Minibinder variants against ribosomal protein uL22

The target is large ribosomal subunit protein uL22 from Rhabditida, possibly a single domain of it.

Target sequence: MGKIHYSKQPENSTKSCKARGSDLRVHFKNTHETAQAIKHMPLKRAIRFLENVKEKKEIVPFRKFNHRVGRKAQTKAWGHTQGRWPKKSAEFLLQLLRLVIF

Starting binder, the initial reference: DEEEEEMEKFEKEIMQDIKKVIIEVRKTKKELDEKTKRKIFEKIVEYVSEQFEKKFSGKSKKYSFPKELLNLILKKQ

All structures and binding effects here are computed predictions that only experiments could confirm.

1. K19R is expected to enhance affinity and becomes the reference. In the binder's first helix, Arg19 rests against target Leu99 just as lysine does. Its broader charged tip may cover the leucine better, but contacts elsewhere are both gained and lost, leaving the cause unclear.

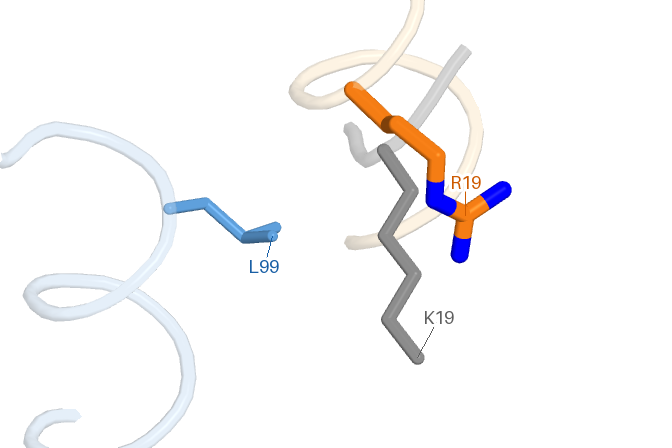
K19R beside target Leu99, with the old side chain in gray, the new one in orange and the target in blue. In every panel, a dashed line is a polar contact in that particular model; some don't hold up in repeat predictions, and the text doesn't count them.

2. V45I+F52S+K55A scores below the reference. In the binder's second helix, Ile45 keeps valine's contacts with target Ala35, Ile38 and Lys39, and Ala55 still meets target Phe28. Binder Ser52 no longer reaches target Phe92, so the loss of aromatic packing is a plausible cost.

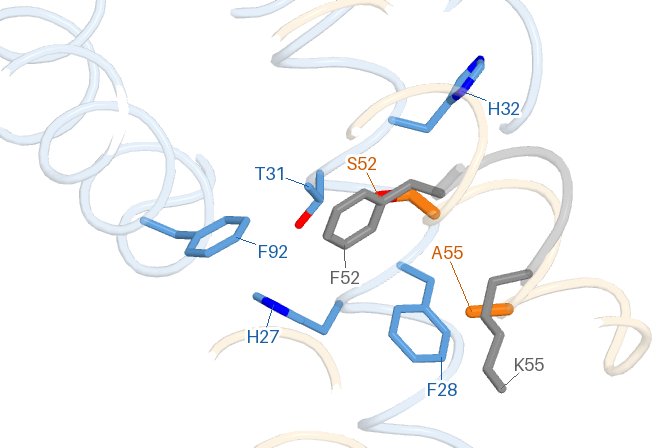
F52S+K55A with target His27, Phe28, Thr31, His32 and Phe92.

3. F52S+K55A is expected to reduce affinity, so the pair is unfavorable even without V45I. Binder Ser52 stays against target Phe28, Thr31 and His32 but again loses Phe92. Removing the ring probably leaves this patch underfilled here, although the two edits are not separated.

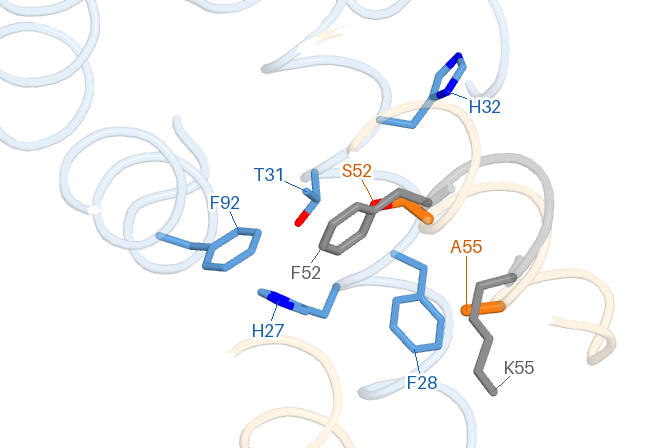
F52S+K55A near target Phe28, Thr31, His32 and Phe92.

4. E3Y+M15Q+R38V scores below the reference. Binder Tyr3 adds contacts with target Arg20 and Gly21, but Gln15 keeps only target Leu96, whereas methionine also covers Phe92 and Gln95. Binder Val38 cannot make arginine's hydrogen bond to the backbone of target His40. Either loss could outweigh the new packing.

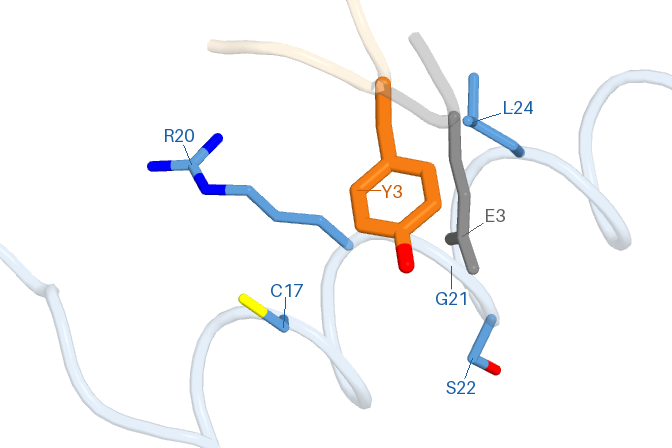
E3Y with target Arg20, Gly21 and Leu24.

5. F41K+Y47H scores far below the reference. Binder Phe41 lies against target Leu43 and Leu97, whereas Lys41 meets target Phe102 in a shifted pose. Binder position 47 has no steady target contact before or after. Leaving the leucine patch may be costly, but neither edit can be blamed alone.

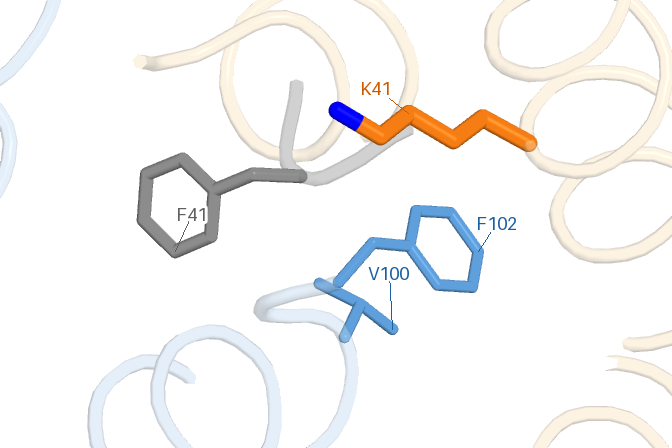
F41K with target Val100 and Phe102, the old binder overlaid on the new pose.

6. M7Y is expected to reduce affinity. In the first helix, binder Tyr7 retains target Leu24 and His27 and adds Phe28, while binder Glu11 loses its hydrogen bond to target His27. The larger ring may fit these surroundings awkwardly, though the contacts offer no clear explanation.

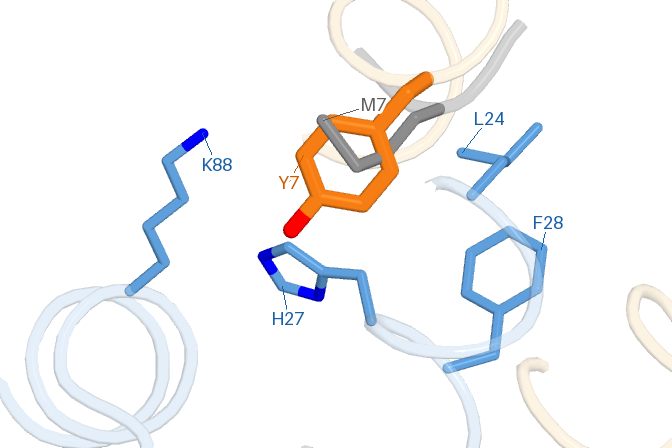
M7Y among target Leu24, His27, Phe28 and Lys88.

7. F41K+E46D+S49I scores above the reference, and all three edits carry forward. Binder Lys41 now keeps the packing against target Leu43 and Leu97 and hydrogen-bonds to the backbone of Ile38, Lys39 and Met41. Lysine suits such a helix end, offering a nonpolar stem and an amine for exposed carbonyls. Binder Asp46 gains a salt bridge to target Lys39, and Ile49 trades serine's hydrogen bonds with target His32 and Gln36 for packing against Ala35 and Gln36. Any of these may contribute.

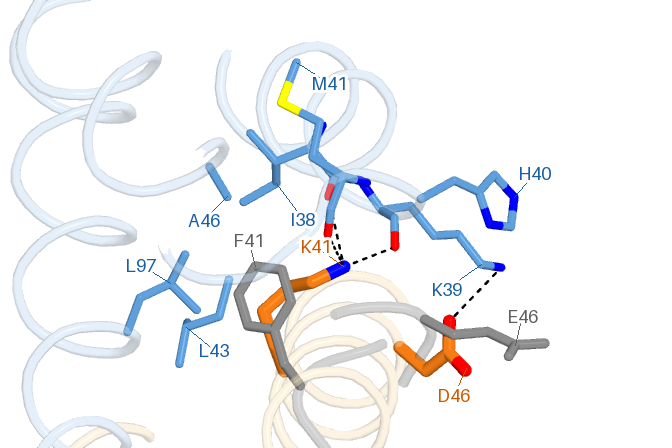
F41K+E46D with target Ile38, Lys39, Met41, Leu43 and Leu97.

8. D1W is expected to reduce affinity. At the binder's N-terminus, Asp1 only grazes target Arg20, and tryptophan finds no lasting partner. Exchanging a weak charge attraction for an unused hydrophobic ring may explain the drop.

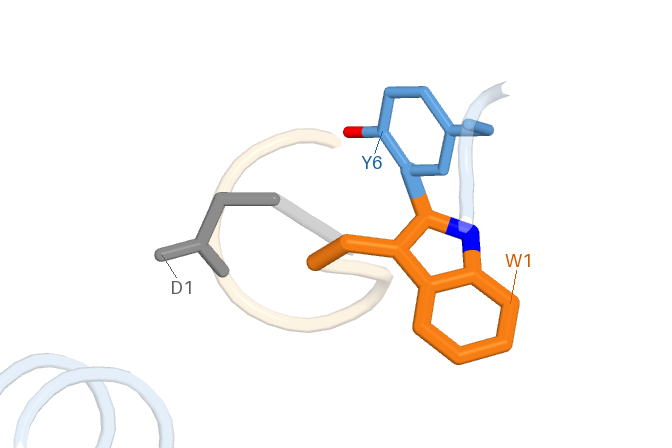
D1W with target Tyr6, the old binder overlaid on the new pose.

9. F10V+F52T scores below the reference. Binder Val10 still touches target Phe28, while Thr52 gains a hydrogen bond to target His32 and loses Phe92. The polar contact probably fails to make up for removing two rings from an aromatic patch.

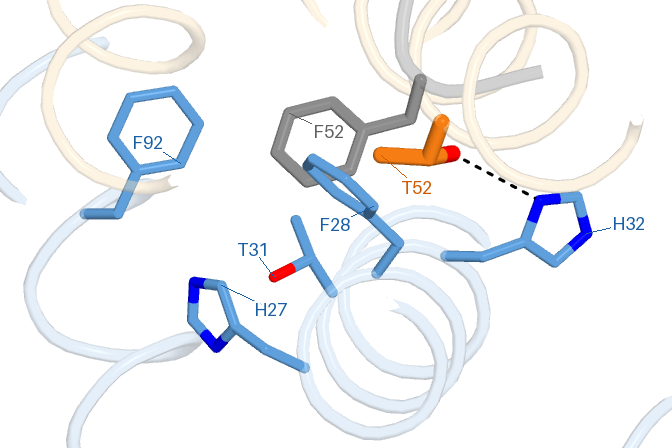
F52T with target Phe28, Thr31, His32 and Phe92.

10. E2S+K41I scores about level with the reference and is not kept. Binder position 2 remains without a steady partner. Binder Ile41 gives up lysine's hydrogen bonds to the target backbone but holds target Leu43 and Leu97, suggesting that covering these leucines matters more than keeping those bonds.

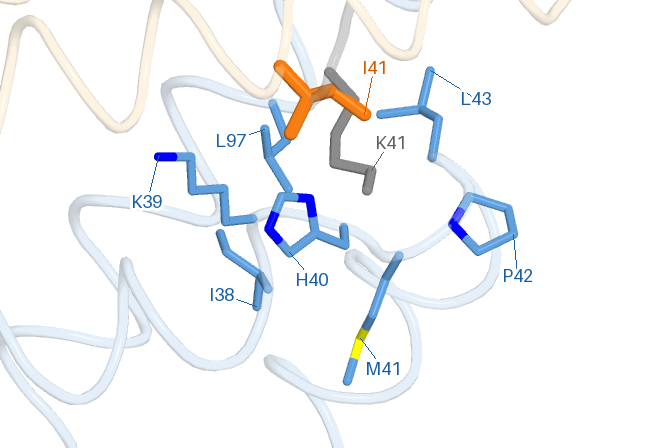
K41I with target Ile38, Lys39, Met41, Leu43 and Leu97.

11. K30G leaves predicted affinity essentially unchanged, and the reference stands. Neither residue at this binder loop position engages the target steadily, which fits the neutral result.

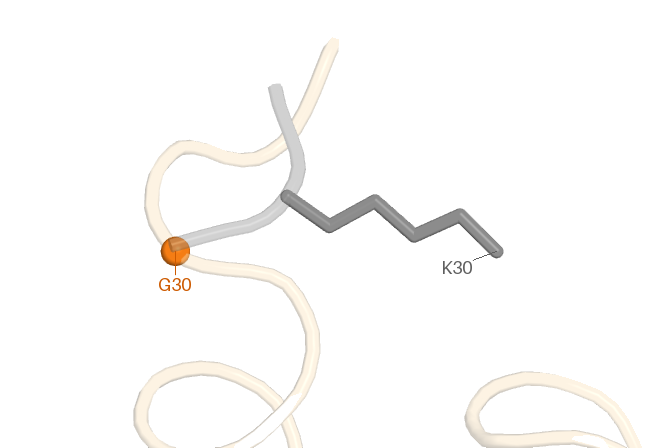
K30G, with no target residue near enough to draw.

12. K37Q scores on a par with the reference and is not adopted. In the second helix, binder Gln37 meets target Leu43 and Val100 as lysine does. The contact seems to rely on the side chain's stem more than on its charge.

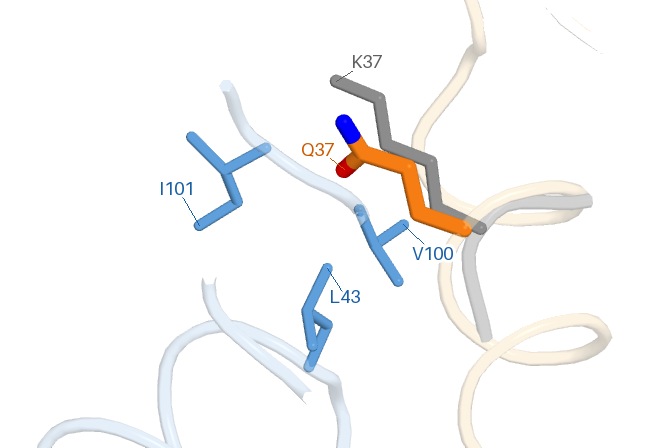
K37Q beside target Leu43, Val100 and Ile101.

13. M7Y+F52S is expected to enhance affinity and becomes the reference. Binder Tyr7 leaves target Leu24, keeps His27 and Phe28, and reaches Lys88 and Thr31, hydrogen-bonding to the latter. Binder Ser52 gives up target Phe28, Thr31 and Phe92 and touches only His32. M7Y scores lower in variant 6, as do the F52S combinations in variants 2 and 3. Serine may make room for tyrosine, which in turn replaces the missing ring at target Thr31, although the edits from variant 7 could also matter.

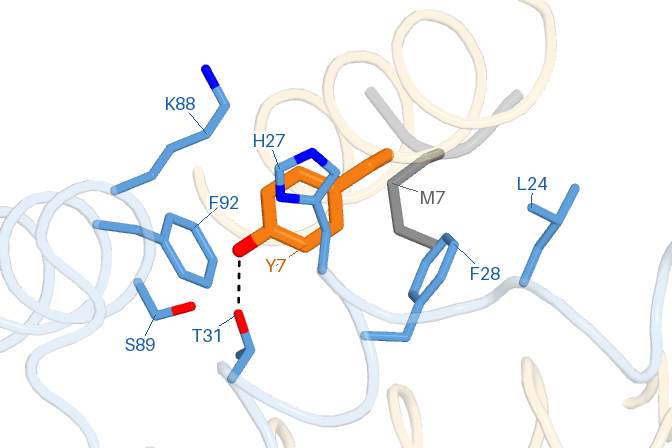
M7Y with target His27, Phe28, Thr31, Lys88 and Phe92.

14. E3D+V45I+K55A scores about the same as the reference, which stays. Binder Asp3 loses glutamate's hydrogen bonds to the backbone of target Arg25 and Val26, while binder Ile45 adds target Leu97. Binder Ala55 preserves both the backbone hydrogen bond to target Arg25 and the contact with Phe28. The effects may be small or may cancel.

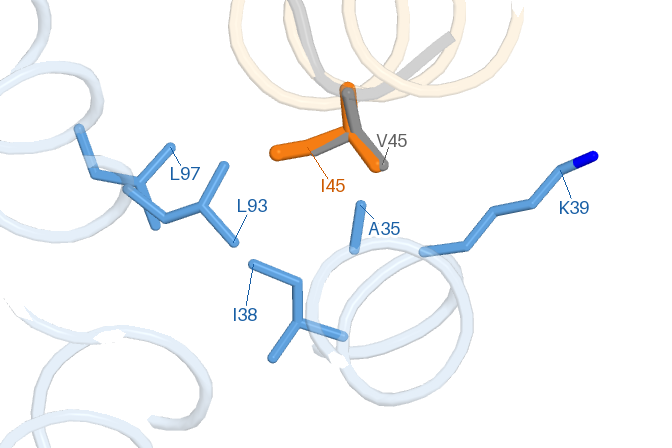
V45I with target Ala35, Ile38, Lys39, Leu93 and Leu97.

15. E6N+E8D+E53I is expected to reduce affinity. Binder Asp8 maintains the salt bridge to target Lys88, but Asn6 loses the one to target Arg25, and Ile53 exchanges the one to target Lys64 for contact with His32. The lost charge pairing is a likely cause.

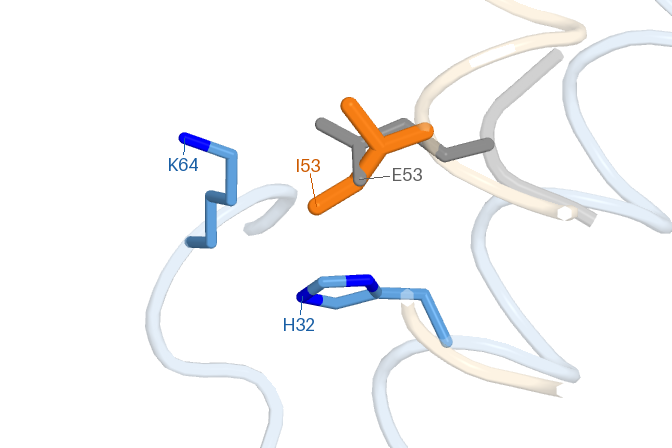
E53I with target His32 and Lys64.

16. I22V+V45T scores below the reference. Binder Val22 gains packing against target Leu99 and Phe102, but Thr45 keeps only target Ile38, losing Ala35 and Lys39. Threonine is close to valine in size, so its hydroxyl may be the poor match for this largely nonpolar site, though the edit is not isolated.

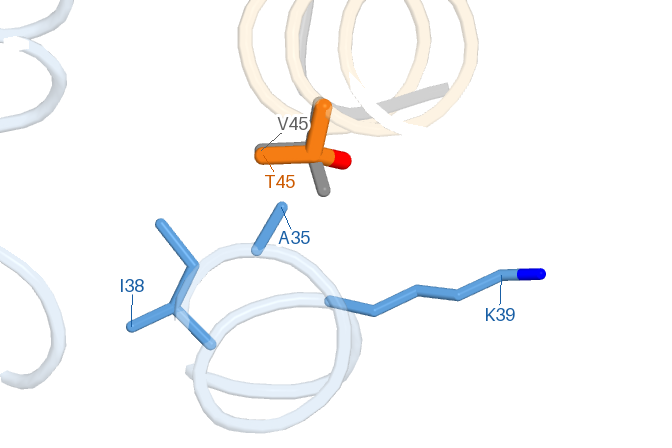
V45T beside target Ala35, Ile38 and Lys39.

17. E6M+I14F+M15Y is expected to reduce affinity. Binder Met6 loses both the salt bridge to target Arg25 and the contact with Phe28. Binder Phe14 meets target Phe92 and Leu96 as isoleucine does, while Tyr15 swaps target Phe92 for Leu99. The missing charge or the added bulk could be responsible.

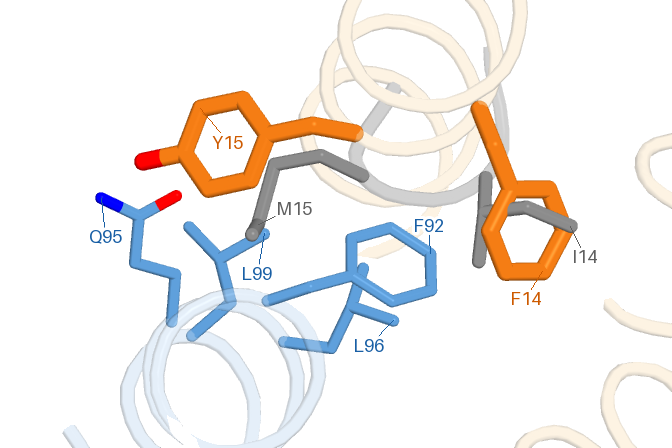
I14F+M15Y with target Phe92, Gln95, Leu96 and Leu99.

The best design overall is variant 13, carrying M7Y+K19R+F41K+E46D+S49I+F52S. It scores far above the starting binder, and its interface is predicted with confidence.

Final sequence: DEEEEEYEKFEKEIMQDIRKVIIEVRKTKKELDEKTKRKIKEKIVDYVIEQSEKKFSGKSKKYSFPKELLNLILKKQ

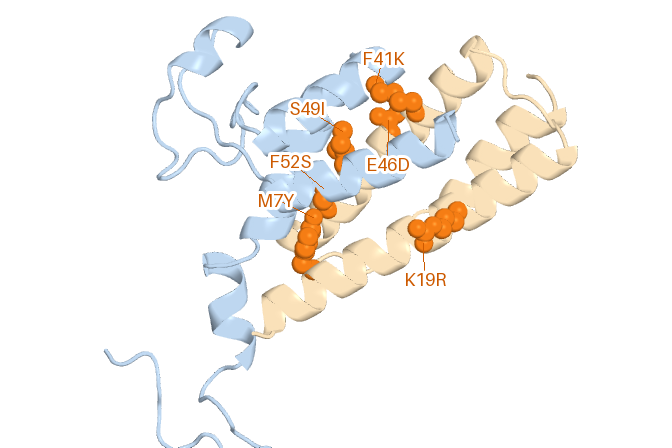
The final complex, with the target in pale blue, the binder in pale orange and side chains that differ from the start as orange spheres.

The predictions favor two binder helices that cover the target's nonpolar surface. Binder Ile14, Met15, Ile18, Ile44 and Val48 together cover target Phe92 and Leu96, and arginine is preferred to lysine at binder position 19, beside target Leu99. Binder position 45 appears to suit valine or isoleucine, with Ile49 extending the packing to target Gln36. Binder position 41 seems to need a side chain that reaches the patch at target Leu43, which lysine and isoleucine both can. Near target Phe28 and Thr31, the favored arrangement pairs binder Tyr7 with a small Ser52.

Around this core, the predictions favor acidic residues at binder positions 6, 8, 46 and 53, facing target Arg25, Lys88, Lys39 and Lys64 respectively. They disfavor tryptophan at binder position 1. On the less direct evidence of combined edits, they also disfavor neutralizing binder Glu6 or Glu53, replacing Met15 with glutamine or tyrosine, making position 45 polar, and removing the ring at position 52 without supplying one at position 7.